Target, the gliding motility-associated lipoprotein GldH from Prevotellaceae: MPRNSMRNKIATLLLLIITLGMVSCDDKTVYHHYEHVPGYVWEKNDTLTFSIPPVAEEGTYQEQLEMRINGDYPFLSLTMLVDEHILPLGGSHRYAYTCELMDKYGTPLGEGVSYYQYRFDMNELNLNKGDSLVVYIVHNMKRELIPGISDVGLRLRRK

Starting nanobody (VHH): QVQLQESGGGLVQPGGSLRLSCAASGRISSRYYMSWFRQAPGKEREFVAVAISYYDDTFYADSVQGRFTVSRDDAKNTVYLQMNSLKPEDTAVYYCAIVDFLDYWEKETYWGQGTQVTVSS

Predicted complex (target, then binder):
Amino acid sequence: MPRNSMRNKIATLLLLIITLGMVSCDDKTVYHHYEHVPGYVWEKNDTLTFSIPPVAEEGTYQEQLEMRINGDYPFLSLTMLVDEHILPLGGSHRYAYTCELMDKYGTPLGEGVSYYQYRFDMNELNLNKGDSLVVYIVHNMKRELIPGISDVGLRLRRK
Amino acid sequence: QVQLQESGGGLVQPGGSLRLSCAASGRISSRYYMSWFRQAPGKEREFVAVAISYYDDTFYADSVQGRFTVSRDDAKNTVYLQMNSLKPEDTAVYYCAIVDFLDYWEKETYWGQGTQVTVSS
Repeated sequence: MPRNSMRNKIATLLLLIITLGMVSCDDKTVYHHYEHVPGYVWEKNDTLTFSIPPVAEEGTYQEQLEMRINGDYPFLSLTMLVDEHILPLGGSHRYAYTCELMDKYGTPLGEGVSYYQYRFDMNELNLNKGDSLVVYIVHNMKRELIPGISDVGLRLRRK
Repeated sequence: QVQLQESGGGLVQPGGSLRLSCAASGRISSRYYMSWFRQAPGKEREFVAVAISYYDDTFYADSVQGRFTVSRDDAKNTVYLQMNSLKPEDTAVYYCAIVDFLDYWEKETYWGQGTQVTVSS
């Protein structure tokens, strides 16, 4: 019985599965990155910067804000100032963005056990081929130091 | 109306250096990009470098990363492009541009007339 033939068929199938999984991973995502918050405390005016490389295709893109928090986060919501730049010629837009992180009972609305993960839709952006995007984010809470935030992420997906 | 004048171009040997200047006159807001582009004969104009005035950040095309540096002198309303380790493929007309931000993605874009850089033995 040719055991090598069975192993080759299994290896080929596993390679196909791995290849299909890699192709089937969110292939419309062109950027997905987290900035770590040192010590899980976000200081006022500590700017998180996201640099998206030039996009390969013209089109409409969905921008998404992501976040990881732990149980030390003490508020129901988080307000941020977001300053977006389309480089090299696209201009900028600066705005306040508020997201809800906990329900009225203080229960995290995110997914997880020890850390809670969030994903929020932000802007839709029209980008030309070769445009890059730089996004600057600071918190806009009434406290200087905001505990319980481990990471803030930005995801850009072609629609 | 903003006007831009590039200077500092010229002939240089491979491996040499040049410093381009872009002097701006007229009114520019506190929020703008200052960019460098280049166009070689028979090719499309391509991005080289950009500086964002508000955050003191700079970004470069892959082909010039590590060799070119953009800097500003706000007192003179001037942006510089320091070009080191020049190669024949850097030969082009170099243009500066300002994107002066208005509100909600609106902007005004201004272009200089260009300065020739030639890298040749």

The site centred on two strands of GldH, running from Asp83 to Arg94 and joined by a loop at Pro88 and Leu89. The nanobody's framework residues Phe37, Phe47 and Trp111 gathered around this nonpolar loop, while its CDR1 residue Tyr33 hydrogen-bonded to the backbone of both strands. CDR2 covered target His85, Leu87, Val134 and Tyr136, and CDR3 followed target Leu89 to His93. Target Asp83 formed a salt bridge with binder Arg31 and a hydrogen bond with binder Tyr55.

Residues are numbered sequentially along each chain, not by an antibody convention. All structures and outcomes were computed from models of the interface, and none was measured. Each candidate was built from, and compared with, the working design, meaning the best sequence up to that point.

## Candidate 1: positions 101 and 107

The CDR3 substitutions Phe101Tyr and Lys107Tyr were together predicted to improve binding. Phe101 had lain against target His85, Gly91 and Ser92, whereas Tyr101 met Ser92, His93 and Arg94. Position 107 kept target Gly91 and exchanged Gly90 for His93. Broader aromatic coverage of this strand may have helped, though neither substitution could be credited alone. Both entered the working design.

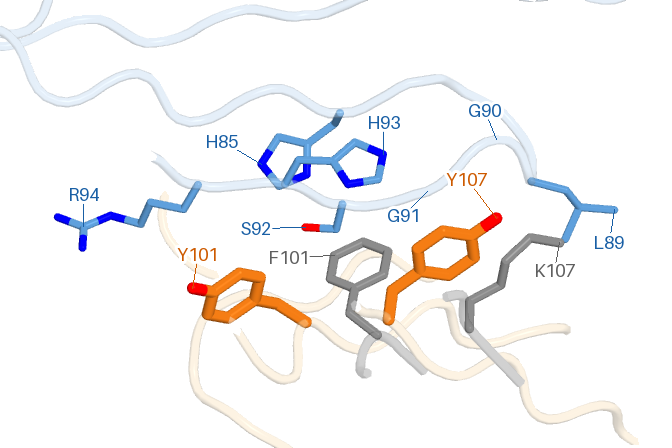
Phe101Tyr and Lys107Tyr near target Gly91 to Arg94, with old side chains gray, new ones orange and target residues blue. The close-ups each come from a single predicted structure, whose polar contacts are dashed; a bond that most other predictions lack is treated as absent in the text.

## Candidate 2: positions 99 and 105

With Val99Ser and Trp105Asp in CDR3, the design ranked far worse. Val99 had touched target Leu89 and Gly91, and Trp105 had rested against His93, Tyr95 and Asn123. The new complex could not be modelled reliably, so the cost of trading nonpolar surface for small polar groups remained an inference.

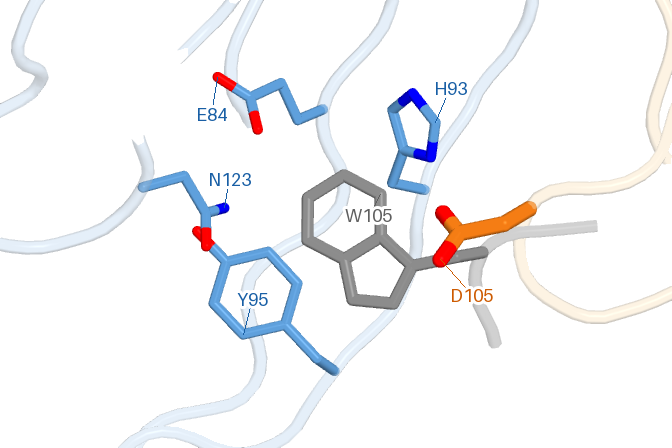
Trp105Asp beside target His93, Tyr95 and Asn123.

## Candidate 3: positions 55 and 59

Tyr55Phe and Phe59Tyr, both in CDR2, were expected to reduce affinity sharply. The first removed the hydroxyl that had bonded to target Asp83. The second added a hydroxyl to a ring lying against target Leu87 and Val134, whose side chains offer it no partner. Either could have been costly, but no dependable structure emerged to distinguish them.

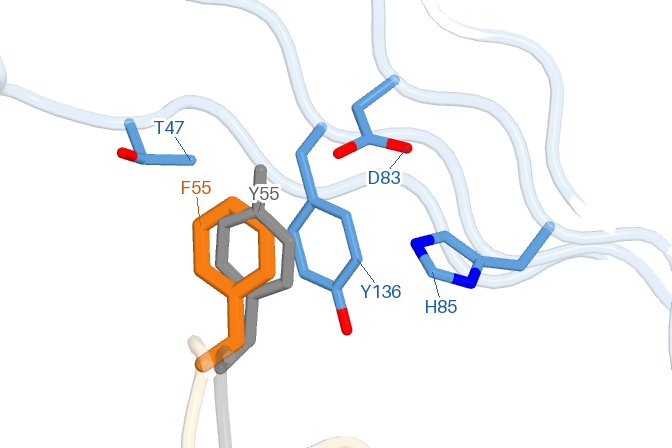
Tyr55Phe with target Asp83, His85 and Tyr136.

## Candidate 4: positions 52 and 59

Combining Ile52Val with Phe59Ile was predicted to weaken binding greatly. Ile52 had contacted target His85, Val134 and Tyr136, and Phe59 had covered Leu87 and Val134. Both CDR2 replacements were nonpolar but smaller, suggesting that this patch needed bulk as well as hydrophobicity, although their placement was uncertain.

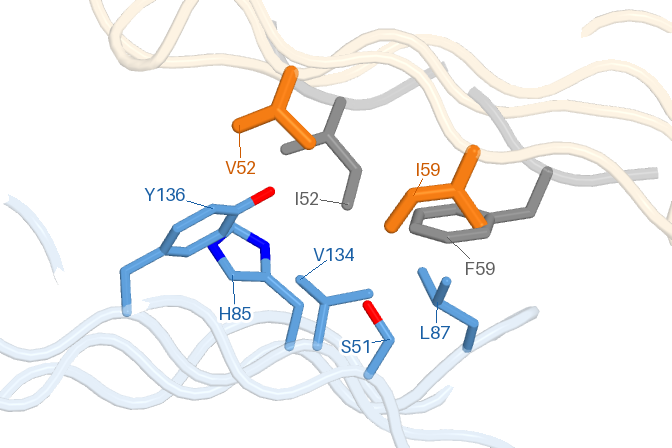
Ile52Val and Phe59Ile near target His85, Leu87, Val134 and Tyr136.

## Candidate 5: positions 31 and 105

Arg31Tyr in CDR1 and Trp105Thr in CDR3 left the ranking about the same. Tyr31 gave up the salt bridge to target Asp83 but kept a backbone hydrogen bond to Ser92, and it no longer held a positive charge near Arg94. Thr105 only grazed target His93, where tryptophan had also reached Tyr95 and Asn123. Relief of repulsion may have offset these losses. The pair was not adopted.

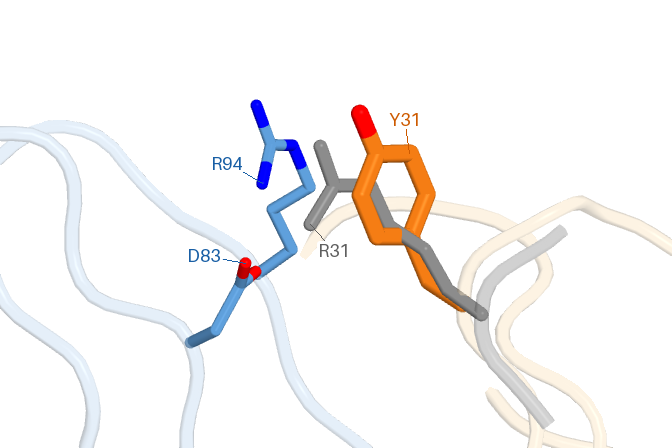
Arg31Tyr alongside target Asp83 and Arg94.

## Candidate 6: positions 55 and 107

The candidate carrying Tyr55Phe and Tyr107His ranked worse. Phe55 still lay against target Asp83 and Tyr136 but could not hydrogen-bond to the carboxylate. In CDR3, the smaller His107 retained target Gly91 and lost His93. Binder Arg31 also lost its backbone bond to target Ser92, so several small losses may have added up.

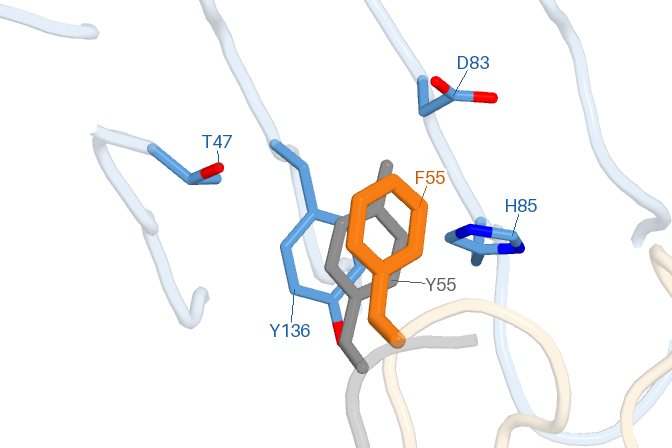
Tyr55Phe among target Thr47, Asp83, His85 and Tyr136.

## Candidate 7: positions 33 and 107

Tyr33Val with Tyr107Asn was predicted to impair binding severely. Tyr33 had spanned the target from His85 to Ser92, bonding to the backbone at Ile86, Leu89, Gly90 and Gly91. Valine, short and without a hydroxyl, reached only Leu87. New hydrogen bonds, from Asn107 to the target's Ser92 backbone and from binder Tyr101 to target His85, apparently did not compensate.

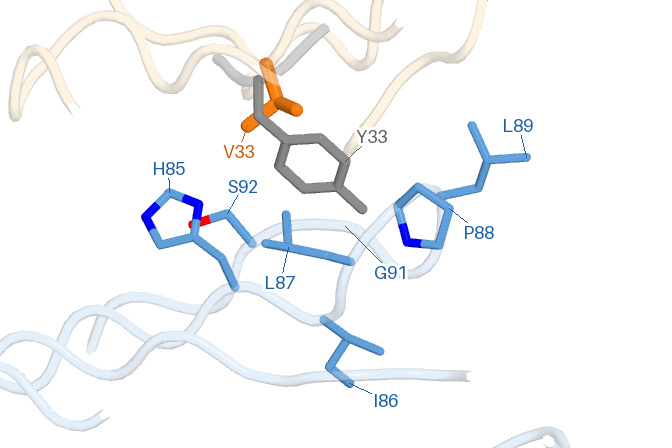
Tyr33Val with target His85 to Leu89, Gly91 and Ser92.

## Candidate 8: positions 33 and 107

Tyr33Asp and Tyr107Leu together ranked far worse, and the model could not place the nanobody with confidence. Aspartate lacks the reach of tyrosine and, when charged, cannot donate a hydrogen bond to a backbone carbonyl, so it probably suited the target loop poorly. Leu107 also removed the ring that had met target Gly91 and His93.

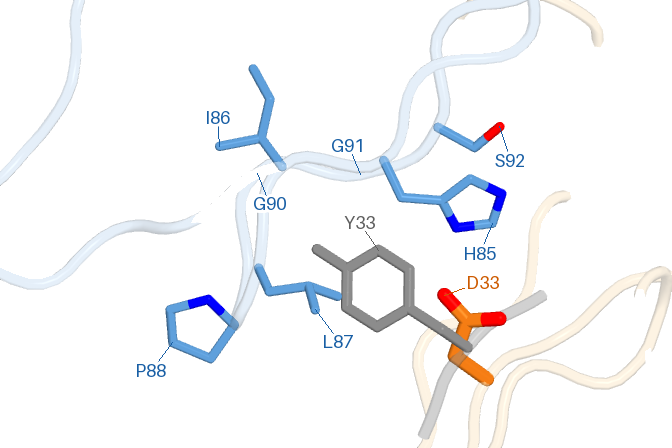
Tyr33Asp near target Ile86, Leu87, Pro88 and Gly91.

## Candidate 9: positions 52 and 55

For Ile52Tyr and Tyr55Ile in CDR2, the expected result was a large reduction in affinity. A tyrosine may have crowded the space that Ile52 had filled against target His85, Val134 and Tyr136, while Ile55 had no hydroxyl to offer Asp83. The predicted arrangement was too uncertain to confirm either explanation.

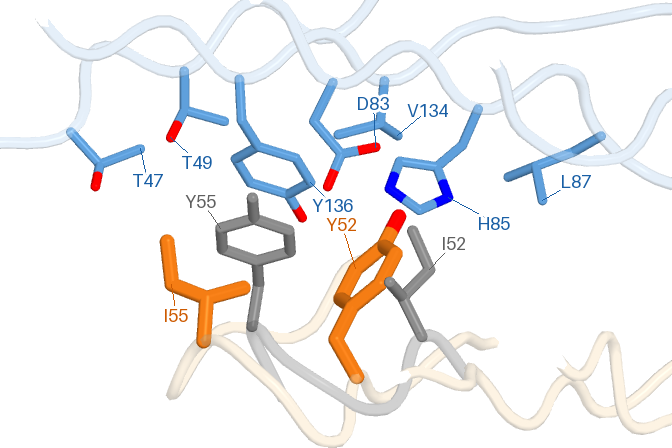
Ile52Tyr and Tyr55Ile beside target Asp83, His85, Val134 and Tyr136.

## Candidate 10: positions 31 and 107

Arg31Lys and Tyr107Arg were predicted to weaken binding substantially. Lysine kept the charge that had paired with target Asp83, but not arginine's hydrogen-bonding geometry. Arg107 replaced a ring lying on target Gly91 and His93 with a flexible cation, perhaps unwelcome on a strand carrying Arg94. No trustworthy model of the new contacts was obtained.

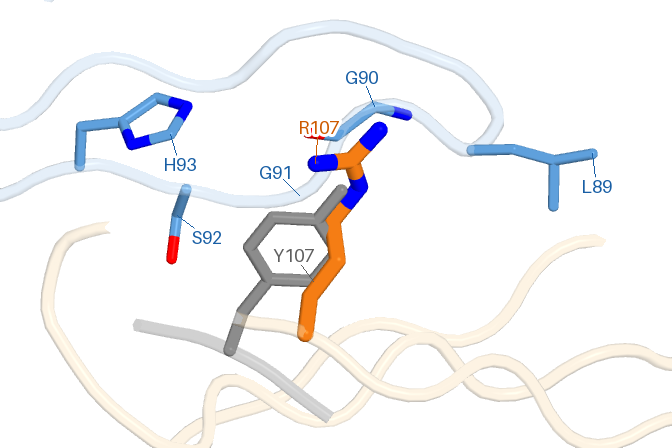
Tyr107Arg along target Leu89 to His93.

## Candidate 11: positions 33 and 35

The CDR1 pair Tyr33Ile and Ser35Asn ranked far worse. Asn35 preserved serine's hydrogen bond to the backbone of target Pro88 and added contact with that residue. Ile33, however, merely brushed target Leu87 and Pro88 and made none of tyrosine's backbone bonds, which seemed the likelier cause. Binder Ile52 also lost contact with target His85 and Val134.

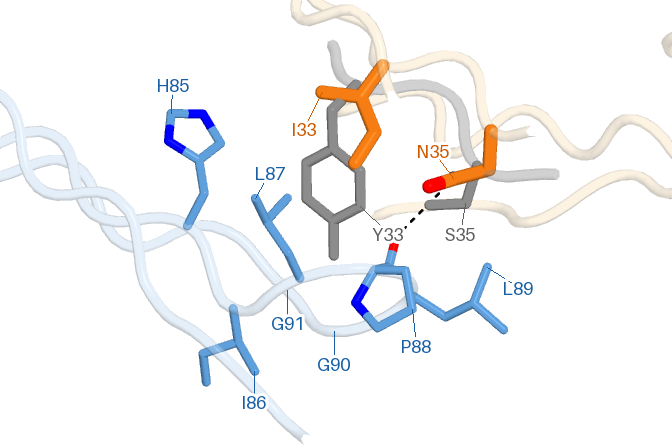
Tyr33Ile and Ser35Asn with target His85 to Gly91.

## Candidate 12: positions 97 and 104

Introducing Ala97Gly and Tyr104Met into CDR3 was predicted to impair binding heavily. Ala97 had made only marginal contact with target Leu89, while Tyr104 had leaned on Tyr95 and shared a main-chain hydrogen bond with Arg94. Greater flexibility and the loss of the ring may have unsettled CDR3, but the complex was not predicted clearly enough to tell.

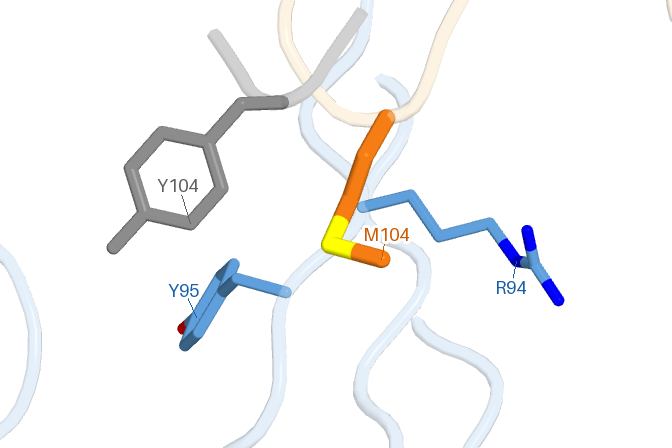
Tyr104Met next to target Arg94 and Tyr95.

## Candidate 13: positions 35 and 55

Ser35Asn combined with Tyr55Phe was expected to reduce affinity greatly. Asn35 again kept the bond to the backbone of target Pro88, and Phe55 again lost the bond to Asp83. Binder Tyr33 shifted a backbone bond from target Leu89 to Pro88, and both it and Arg31 lost interactions with target Ser92. These modest changes did not fully explain so large a decline.

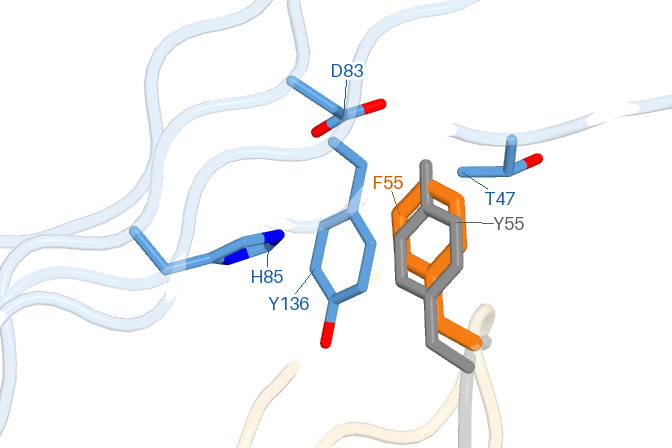
Tyr55Phe near target Asp83 and Tyr136.

## Candidate 14: positions 101 and 104

Tyr101Leu and Tyr104Asn in CDR3 were predicted to strengthen binding. Leu101 sat against target Gly91 and Ser92, where tyrosine had covered Ser92 to Arg94. Position 104 gave up target Tyr95 and moved its main-chain hydrogen bond from Arg94 to Ser92.

Binder Trp105 now lay against target Glu84, Ile86, Gly91 to His93 and Leu125, as in the starting model. Binder Tyr33, Val50 and Ile52 gained contact with target Ile86, Pro88 and Leu87, respectively, although Tyr33 lost its bonds to Leu89 and Gly90. The smaller side chains may have allowed a closer fit to these nonpolar residues. Both substitutions joined the working design.

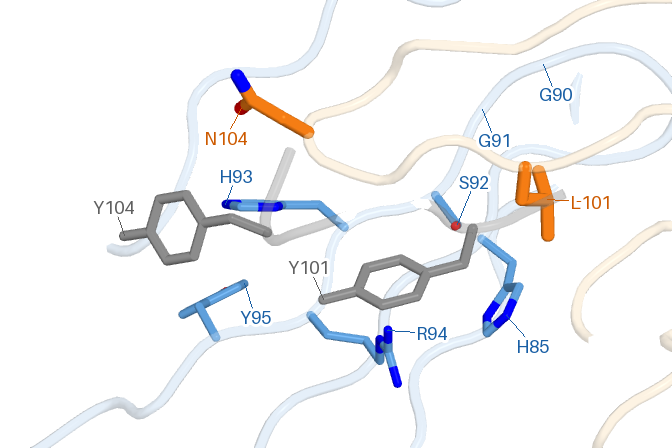
Tyr101Leu and Tyr104Asn along target Gly90 to Tyr95.

## Candidate 15: positions 57 and 101

Asp57Ser in CDR2 and Leu101Val in CDR3 ranked far worse than the new working design. Ser57 kept a hydrogen bond to target Tyr136 but lost aspartate's broader contact with it. Val101 scarcely reached target Ser92, whereas leucine had met both Gly91 and Ser92. Each replacement appeared too short to fill its place, though their effects were not separated.

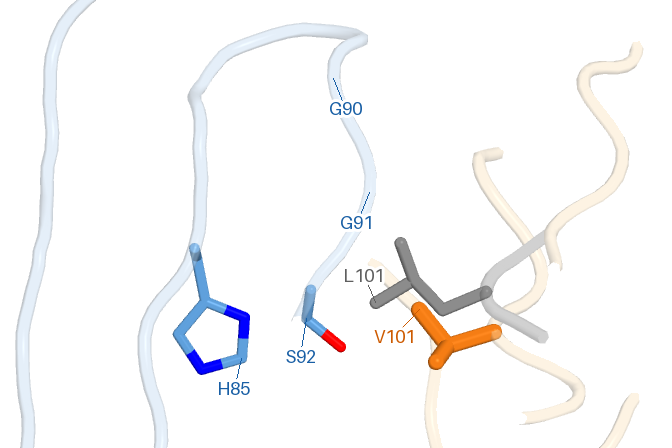
Leu101Val beside target His85, Gly91 and Ser92.

## Candidate 16: positions 57 and 105

Asp57Leu with Trp105Met was predicted to weaken binding markedly. Leu57 touched target Tyr136 without hydrogen-bonding to it. Met105 retained target Ser92 and His93 but lost Glu84, Ile86, Gly91 and Leu125, along with the main-chain bond to Ser92, presumably because a slender chain cannot cover as much as an indole. The salt bridge from binder Arg31 to target Asp83 also disappeared.

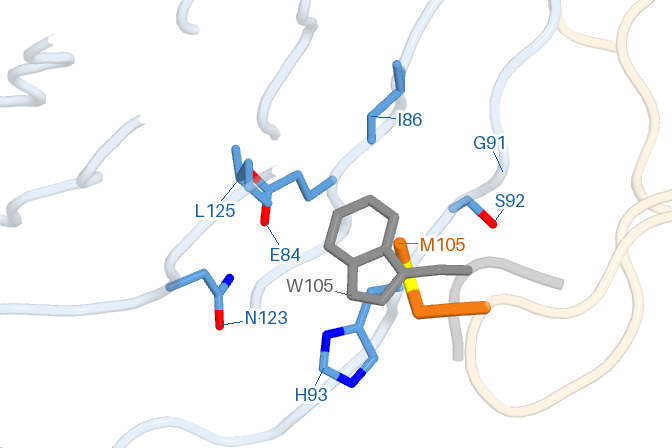
Trp105Met among target Glu84, Ile86, Ser92, His93 and Leu125.

## Candidate 17: positions 31 and 101

Arg31Tyr and Leu101Asn were expected to reduce affinity. Tyr31 replaced the salt bridge to target Asp83 with a hydrogen bond and touched His85, Ser92 and Arg94. Asn101 kept leucine's neighbours and added hydrogen bonds to target Ser92, while binder Asp103 lost its bond to target His93. The new polar contacts may not have repaid these losses and the cost of shedding water.

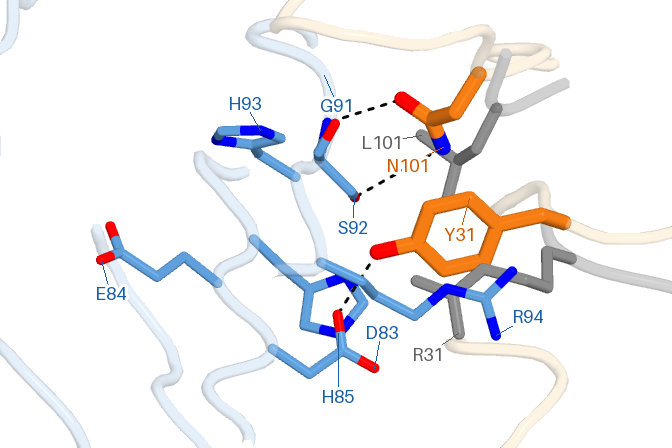
Arg31Tyr and Leu101Asn with target Asp83, His85, Ser92 and Arg94.

## Candidate 18: positions 33 and 50

With Tyr33Leu in CDR1 and Val50Leu in CDR2, the candidate ranked worse. Leu50 met target Leu87 and Pro88, as valine had. Leu33 only skimmed target His85, Leu87 and Pro88 and lacked the bonds to the Ile86 and Gly91 backbone, making the missing tyrosine the more plausible cause.

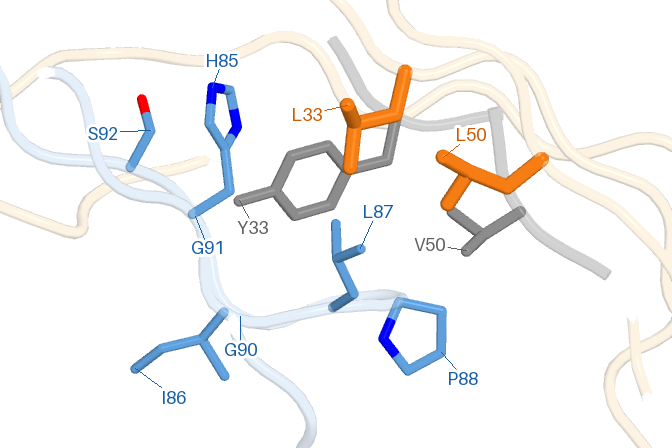
Tyr33Leu and Val50Leu near target His85 to Pro88 and Gly91.

## The resulting design and the preferences of the site

The best design overall was candidate 14: QVQLQESGGGLVQPGGSLRLSCAASGRISSRYYMSWFRQAPGKEREFVAVAISYYDDTFYADSVQGRFTVSRDDAKNTVYLQMNSLKPEDTAVYYCAIVDLLDNWEYETYWGQGTQVTVSS

It differed from the start by Phe101Leu, Tyr104Asn and Lys107Tyr, all in CDR3. It ranked far better than the starting nanobody, and its interface was predicted with confidence.

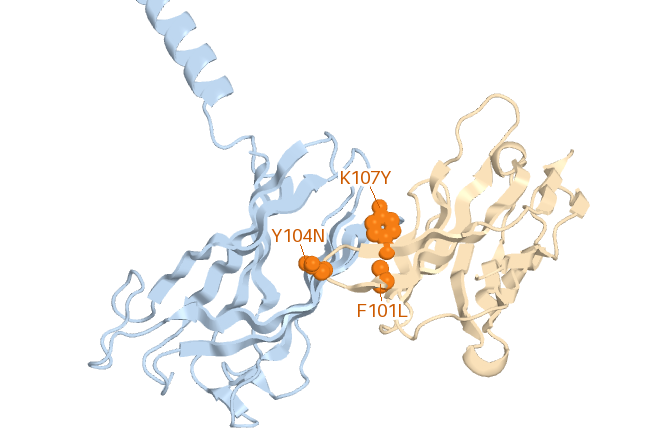
The whole final complex, with the target pale blue, the binder pale orange and the side chains that differ from the start as orange spheres.

Because substitutions came in pairs, preferences at single positions remained inferences. The predictions favored tyrosine at binder position 33, with its ring against target His85 to Pro88 and hydrogen bonds to the flanking backbone. They also favored Tyr55 as a donor to target Asp83, Asp57 as a partner for target Tyr136, and the nonpolar bulk of Ile52 and Phe59 around target Leu87 and Val134. Binder Arg31 supplied a salt bridge, though one candidate dispensed with it at no evident net cost. The framework aromatics around the target loop were never varied.

In CDR3, the favored combination was leucine at 101 against target Gly91 and Ser92, a compact asparagine at 104 bonding through its main chain, a broad tryptophan at 105, and tyrosine at 107 over target Leu89 to Gly91. The predictions disfavored candidates that replaced Tyr33, removed the hydroxyl of Tyr55, shrank the CDR2 side chains, or introduced charge at 105 or 107. New hydrogen bonds did not by themselves raise a ranking when the surrounding fit was lost.